# Mutations in an antibody Fv against human ACOT12

The target was human acetyl-coenzyme A thioesterase (ACOT12): CIHWDISKQASLSDSNVEALKKLAAKRGWEVTSTVEKIKIYTLEEHDVLSVWVEKHVGSPAHLAYRLLSDFTKRPLWDPHFVSCEVIDWVSEDDQLYHITCPILNDDKPKDLVVLVSRRKPLKDGNTYTVAVKSVILPSVPPSPQYIRSEIICAGFLIHAIDSNSCIVSYFNHMSASILPYFAGNLGGWSKSIEETAASCIQFLENPPDD

The starting Fv, numbered sequentially along each chain, was: VH: EVQLVESGAEVKKPGSSVKVSCKASGYTFYMYDISWVRQAPGQGLEWMGSIIPLNDIANYAQKFQGRVTITADESTSTAYMELSSLRSEDTAVYYCARDTRDSSGYVAFDIWGQGTTVTVSS VL: QSALTQPASVSGSLGQSVTISCTGTSSDVGGYKQVHWYQQHPGKAPNLMIYDVSKRPGVSNRFSGSKSGNTASLTISGLQAEDEADYYCQSYTSSYTDVFGGGTKLTVL

Computed backbone of the complex, before any changes:
């Protein structure tokens, strides 16, 4: 986990985005589920499992980008997030968030401190980027109420198809040890991801006012 | 039918650049990747790099890093490969090839362009 | 040269069988990565014959692929004159780079 350093803001932001792009560019992704607008891929490397959830969304890409880059709205559609509060607005393209998650199995709830870095497409490109990575921030140390957890690399790549539709690809770099704890098999775990993806699509196609 | 059609042959001077196009038809362009593979006279196949149109992400072989730029244009279903600072050893046939990314996750080049001959001479 | 090693040439008589090897490392062929085979006739683009160990649809049953340890093999049985071509194996050395073998010229005697 990287220590946050305002003097290195630009390089940390670029590193966050590049980590997501490298994850997305990996070969060997295997399809584990295909339903109407949702396709789920996995990639197993050593003791790491990565997930790619591809969603076809009837919403303009720039709107999806705006909604997904605002993590204060994440709990409206993602049941894995209880609260997402801005710690620091840093810049137009970078924000620090404190995130809390639901209690599982009577353990303490988990929290996260993350850097969210976003990018609009290059001049002739069609892809928006929202990258997420945990950072160590001395002003928000771990507390006894939560188990401080880490996102290694996660985020969204949003591909514009036309003026009213886009492909939203979600990526998450997870530990392979998590699979036995979620569902006992990929089927149960895959179903939970499908439901979260469907909620995301609904949110993006029917955004809250403003 | 699924096709990749490349631009015509080029004769170039050392130090210049070449940009080869690869027009795809018969399939949904963003659902597959495009790789570029070259073959010098009497030599084997050499992978140069690829583009993922869905994400606008390009990957390059280390040998070509800094000299090659691979891009894609969704609106015309066309991929491009530009090689700069040309040398005589860059004389080759340049192929584009579609990367099969089906439900099994295969990484194979199932459809190839016809090849573009680039000759670099002074 | 490539990271995948193929013999420079192999030969066989009409009607016989030949096997072309493709030897890599534990990080590609031996690392559960897919190995594919292409046939290339002079002046033509390569043609995918075998994806991993499976025959591509429409390819003759005379072509088969296999893999054991760090070595993949293409076997061509019942050799015909039209099988005379260059053959390349291909795999990937990392999650986002590809590599070809050096190629094998098959001569049909």
């Amino acid at each position: 986990c990287i220590h946050w350093d305002i003097s290195k803001q630009a390089s940390l932001s670029d590193s966050n985005v590049e980590a997501l792009k490298k994850l997305a560019a990996k070969r060997g992704w295997e399809v584990t589920s295909t339903v109407e607008k949702i396709k789920i891929y996995t990639l197993e490397e050593h003791d790491v499992l990565s997930v790619w959830v591809e969603k076809h969304v009837g919403s303009p890409a720039h709107l999806a980008y705006r909604l997904l880059s605002d993590f204060t709205k994440r709990p409206l559609w993602d049941p894995h997030f209880v609260s997402c509060e801005v710690i620091d607005w840093v810049s137009e393209d970078d924000q620090l968030y404190h995130i809390t998650c639901p209690i599982l199995n009577d353990d303490k709830p988990k929290d996260l401190v993350v850097l969210v870095s976003r990018r609009k497409p290059l001049k002739d490109g069609n892809t928006y980027t929202v990258a997420v990575k945990s950072v160590i921030l001395p002003s928000v140390p771990p507390s006894p109420q939560y188990i401080r957890s880490e996102i290694i690399c996660a985020g969204f790549l949003i591909h514009a198809i036309d003026s009213n539709s886009c492909i939203v690809s979600y990526f998450n770099h997870m530990s392979a040890s998590i699979l036995p704890y979620f569902a006992g098999n990929l089927g149960g775990w895959s179903k939970s991801i499908e439901e979260t993806a469907a909620s995301c699509i609904q949110f993006l196609e029917n955004p809250p006012d403003d | 039918e699924v096709q990749l059609v490349e631009s015509g042959a080029e004769v170039k001077k050392p130090g210049s650049s070449v940009k080869v196009s690869c027009k795809a038809s018969g399939y949904t362009f963003y659902m597959y990747d495009i790789s570029w593979v070259r073959q010098a006279p009497g030599q084997g196949l050499e992978w140069m790099g690829s583009i993922i149109p869905l994400n606008d992400i390009a990957n390059y072989a280390q040998k070509f890093q800094g000299r090659v730029t691979i891009t894609a244009d969704e609106s015309t279903s066309t991929a491009y490969m530009e090689l700069s600072s040309l040398r005589s050893e860059d004389t080759a046939v340049y192929y584009c090839a579609r990367d099969t990314r089906d439900s099994s996750g295969y990484v194979a080049f199932d459809i190839w362009g016809q090849g573009t001959t680039v000759t670099v001479s002074s | 040269q490539s990271a995948l090693t193929q013999p420079a040439s192999v030969s066989g008589s009409l009607g016989q069988s030949v096997t072309i090897s493709c030897t890599g490392t534990s990080s590609d062929v031996g690392g559960y990565k897919q190995v594919h085979w292409y046939q290339q006739h002079p002046g033509k683009a390569p043609n995918l014959m075998i994806y991993d160990v499976s025959k591509r649809p429409g390819v003759s049953n005379r072509f088969s692929g296999s893999k054991s340890g760090n070595t993949a093999s293409l076997t061509i049985s019942g050799l015909q004159a039209e099988d005379e071509a260059d053959y390349y194996c291909q795999s990937y050395t990392s999650s986002y780079t590809d590599v070809f073998g050096g190629g094998t010229k098959l001569t049909v005697l």

All structures and effects on binding described here were computed rather than measured.

## Heavy-chain L54V

Predicted affinity fell sharply with L54V in CDR-H2, and leucine was retained. Leu54 had rested against target strand residues His159 and Ile167, its backbone hydrogen-bonded to His159. The variant could not be placed reliably; valine, shorter and branched nearer the backbone, probably fitted this surface poorly.

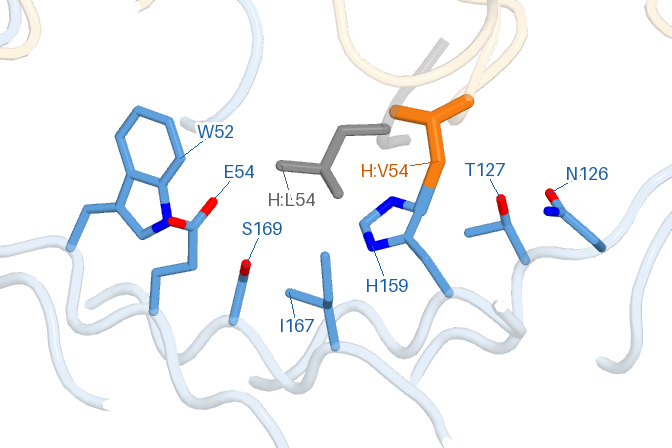
Heavy-chain L54V, with the old side chain gray, the new one orange, and target residues including Thr127, His159 and Ile167 blue. Only one of the repeated predictions is pictured each time, with dashes for its possible hydrogen bonds; the text follows the consensus of the predictions, so the two can differ.

## Heavy-chain I57N

I57N, in the same loop, was predicted to be very harmful and was discarded. Ile57 had lain against Lys21 in a target helix, whereas the variant had no dependable binding geometry. The hydrocarbon portion of lysine may favor a nonpolar neighbor.

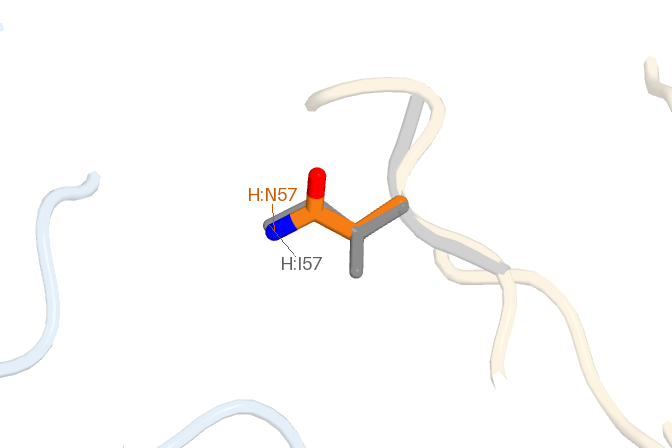
Heavy-chain I57N, with the parent superimposed on the variant and no target residue near enough to draw.

## Light-chain Q34K

The CDR-L1 mutation Q34K was predicted to strengthen binding, and this variant became the parent. Gln34 had made no lasting contact, but the longer, positive lysine formed a salt bridge with target Glu30, the likely source of the gain. Elsewhere, heavy-chain Asp33, Glu74 and Arg101 gained polar contacts, while light-chain Ser95 lost its hydrogen bond to target Glu45.

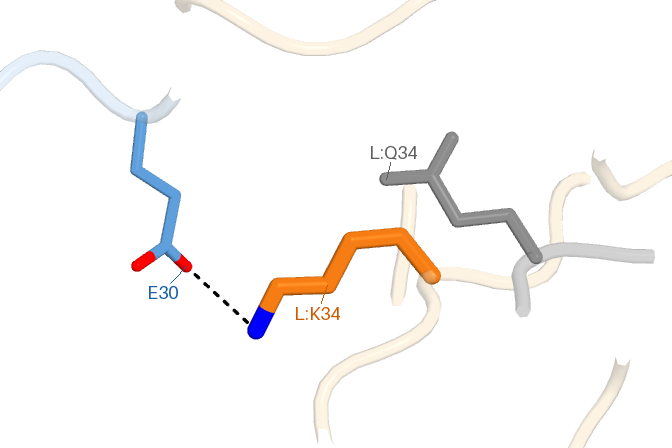
Light-chain Q34K beside target Glu30.

## Heavy-chain V107T

V107T in CDR-H3 was predicted to be harmless but offered no advantage, so the parent stood. Threonine, similar in shape to valine, leaned on target Arg27 as valine had. Heavy-chain Arg101 exchanged contacts with target Ala24 and Trp52 for others with Tyr41 and Glu54, without evident net benefit.

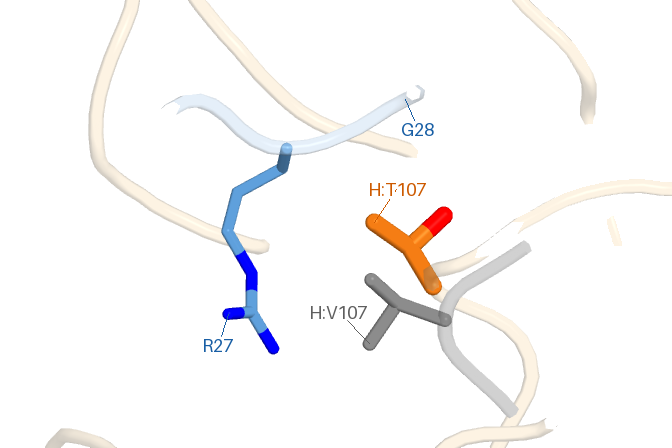
Heavy-chain V107T with target Arg27 and Gly28.

## Heavy-chain D102W

A large fall in predicted affinity ruled out D102W in CDR-H3. Asp102 had formed a salt bridge with target Lys39 and hydrogen bonds with Lys39 and Tyr41, although it lay near the like-charged Glu54. No convincing complex emerged with tryptophan, whose bulky ring may have been hard to accommodate.

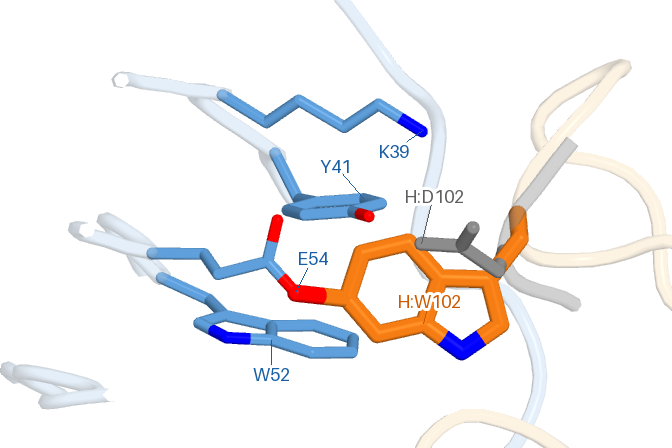
Heavy-chain D102W with target Lys39, Tyr41, Trp52 and Glu54.

## Heavy-chain V107S

V107S was predicted to weaken binding greatly and was not kept. Valine's contact with target Arg27 gave way to an uncertain binding arrangement. Since threonine had been tolerated, the likelier problem was the loss of packing surface rather than the added hydroxyl.

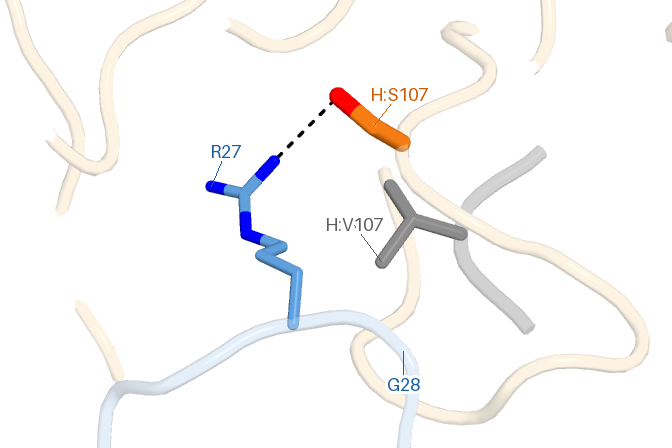
Heavy-chain V107S with target Arg27 and Gly28.

## Heavy-chain V107D

With V107D, predicted affinity rose greatly, giving a new parent. Where valine had only pressed against target Arg27, aspartate made a salt bridge and a backbone hydrogen bond to it. Charge pairing plausibly repaid the lost packing in a way that serine could not.

Heavy-chain Arg101 also gained backbone-to-backbone hydrogen bonds with target Gly28 and Trp29. Losses included the salt bridge from heavy-chain Asp33 to target Arg27.

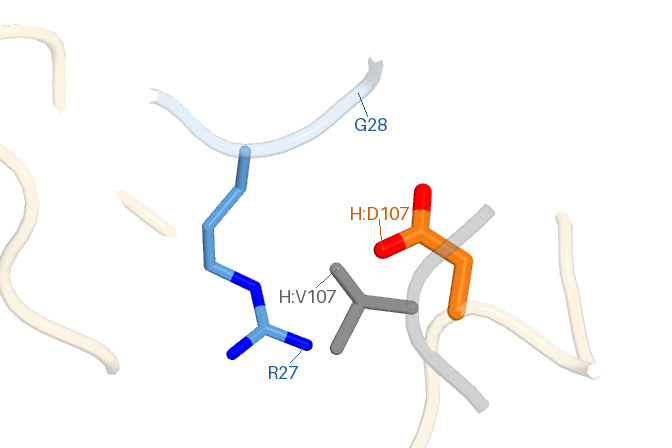
Heavy-chain V107D with target Arg27 and Gly28.

## Heavy-chain N55D

In CDR-H2, N55D was predicted to be strongly harmful and was rejected. Asn55 had touched target Leu157, but the variant's position on the target was unresolved. Aspartate is nearly the same size as asparagine, which suggested a penalty for placing charge against a nonpolar surface.

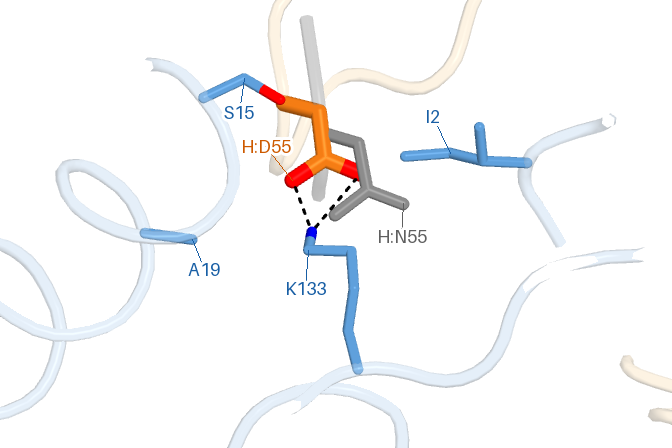
Heavy-chain N55D, with the parent overlaid on the variant and target Ile2, Ser15, Ala19 and Lys133 drawn.

## Heavy-chain N55E

Predicted affinity fell steeply with N55E, leaving the parent unchanged. No trustworthy structure showed what replaced asparagine's contact with target Leu157. A longer reach apparently made a carboxylate no more acceptable there.

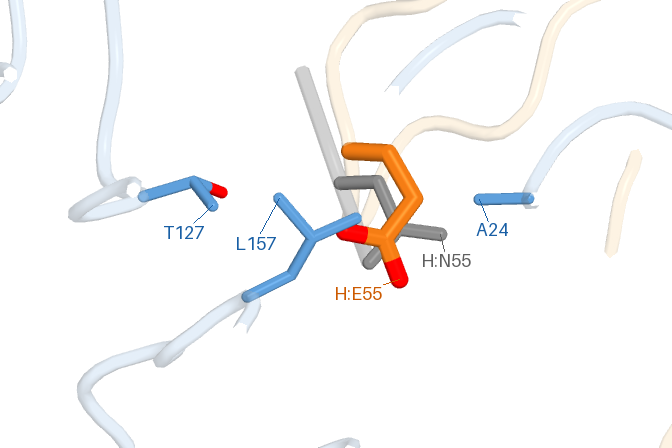
Heavy-chain N55E with target Ala24, Thr127 and Leu157.

## Heavy-chain I57R

I57R was predicted to weaken binding severely, so isoleucine stayed. The parent's contact with target Lys21 had no reliably modelled counterpart. Arginine might have repelled the lysine, but the similar result with neutral asparagine pointed to lost hydrophobic packing as a shared cause.

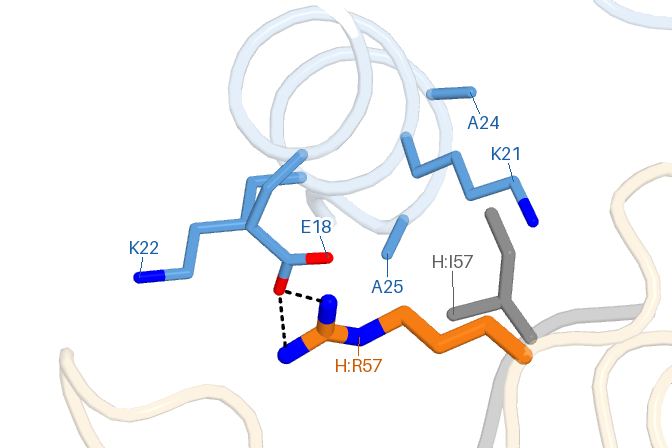
Heavy-chain I57R with target Glu18, Lys21, Lys22, Ala24 and Ala25.

## Heavy-chain N55F

N55F was predicted to be helpful and was carried forward. Asparagine had touched target Leu157, whereas phenylalanine also reached Ala24, Trp52, Ser169 and Phe171, spanning helix and strands. This largely hydrophobic patch offered one explanation for both the preference for a ring and the rejection of the acids.

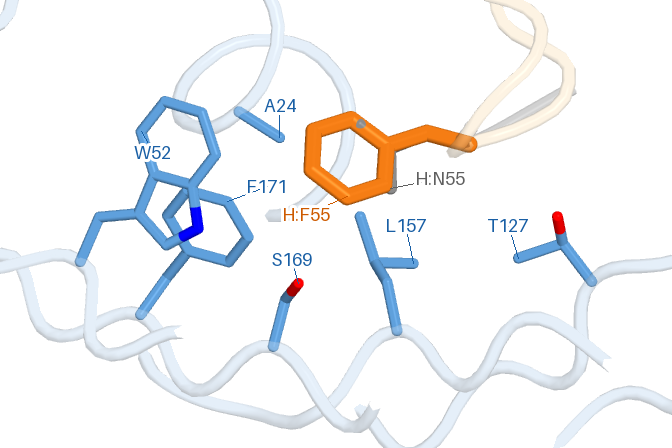
Heavy-chain N55F among target Ala24, Trp52, Thr127, Leu157, Ser169 and Phe171.

## Heavy-chain Y30W

Y30W in CDR-H1 left predicted affinity about level and was not adopted. Tryptophan preserved tyrosine's contacts with target His159 and Ile167 and added Ile161, while heavy-chain Ile57 and Thr100 also gained contacts. Why these additions brought no benefit was unclear.

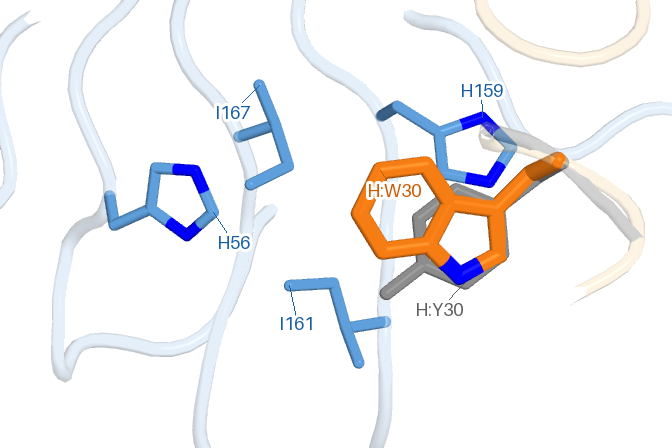
Heavy-chain Y30W with target His56, His159, Ile161 and Ile167.

## Heavy-chain D102V

D102V was predicted to be essentially neutral, and the parent was retained. In this parent, Asp102 only grazed target Val31 and Lys39; valine settled against Tyr41 and Trp52. Neighboring heavy-chain serines gained contacts, but light-chain Lys34 lost its salt bridge and light-chain Tyr96 lost contacts with target Lys26 and Glu45. The gains and losses may have cancelled.

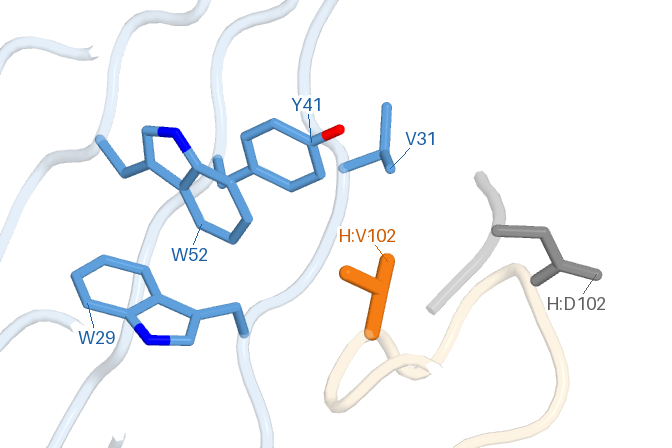
Heavy-chain D102V, with the parent overlaid on the variant and target Trp29, Val31, Tyr41 and Trp52 drawn.

## Light-chain Y96R

Predicted affinity rose slightly with Y96R in CDR-L3, and the mutation was kept. Tyrosine had lain against target Lys26 and Arg27 and hydrogen-bonded to Glu45. Arginine instead contacted Ala25 and Arg27 and hydrogen-bonded to the Ala25 backbone, while light-chain Ser94 gained a hydrogen bond to target Lys26. The positive charge of nearby target Arg27 may have limited the benefit.

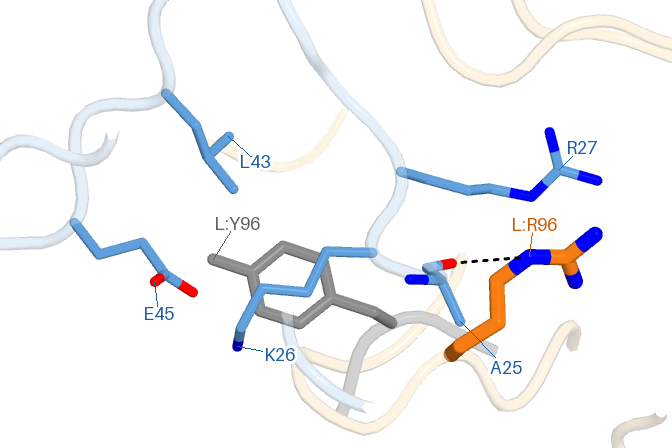
Light-chain Y96R with target Ala25, Lys26, Arg27, Leu43 and Glu45.

## The resulting Fv

The best design combined heavy-chain N55F and V107D with light-chain Q34K and Y96R: VH: EVQLVESGAEVKKPGSSVKVSCKASGYTFYMYDISWVRQAPGQGLEWMGSIIPLFDIANYAQKFQGRVTITADESTSTAYMELSSLRSEDTAVYYCARDTRDSSGYDAFDIWGQGTTVTVSS VL: QSALTQPASVSGSLGQSVTISCTGTSSDVGGYKKVHWYQQHPGKAPNLMIYDVSKRPGVSNRFSGSKSGNTASLTISGLQAEDEADYYCQSYTSSRTDVFGGGTKLTVL

It was predicted to bind far more strongly than the starting Fv, and its interface was modelled with confidence.

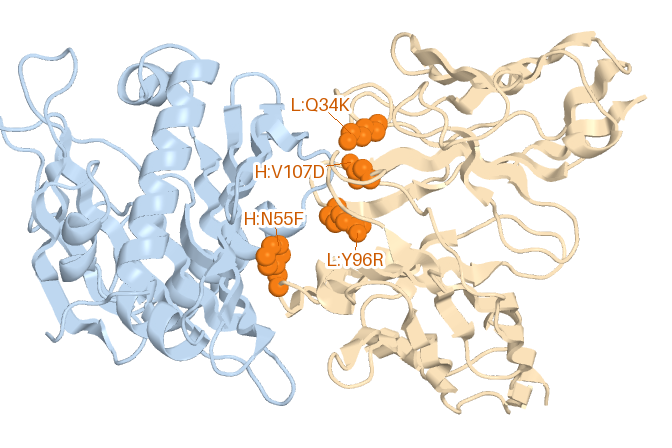
The whole final complex, with the target pale blue, the Fv pale orange and the mutated side chains as orange spheres.

## What the predictions favored

Around target Arg27 and Glu30, the predictions favored complementary charges. Arg27 paired with heavy-chain Asp99 and Asp107 and light-chain Asp98, and the acid at heavy-chain position 107 gave the largest predicted gain. Glu30 suited a lysine at light-chain position 34. Arginine at light-chain position 96, bonding to the target backbone, held only a slight advantage.

Along the target's strands and adjoining helix, the preference was for well-fitted hydrophobic side chains in the heavy chain: leucine at 54, phenylalanine at 55 and isoleucine at 57. Tyrosine or tryptophan served at heavy-chain position 30, and aspartate or valine at 102.

The heavy-chain choices to avoid, according to the predictions, were valine at 54, acids at 55, polar or charged replacements at 57, tryptophan at 102 and serine at 107. Extra contacts alone did not ensure higher predicted affinity; the clearest gains came where a side chain met an opposite charge or covered a nonpolar patch.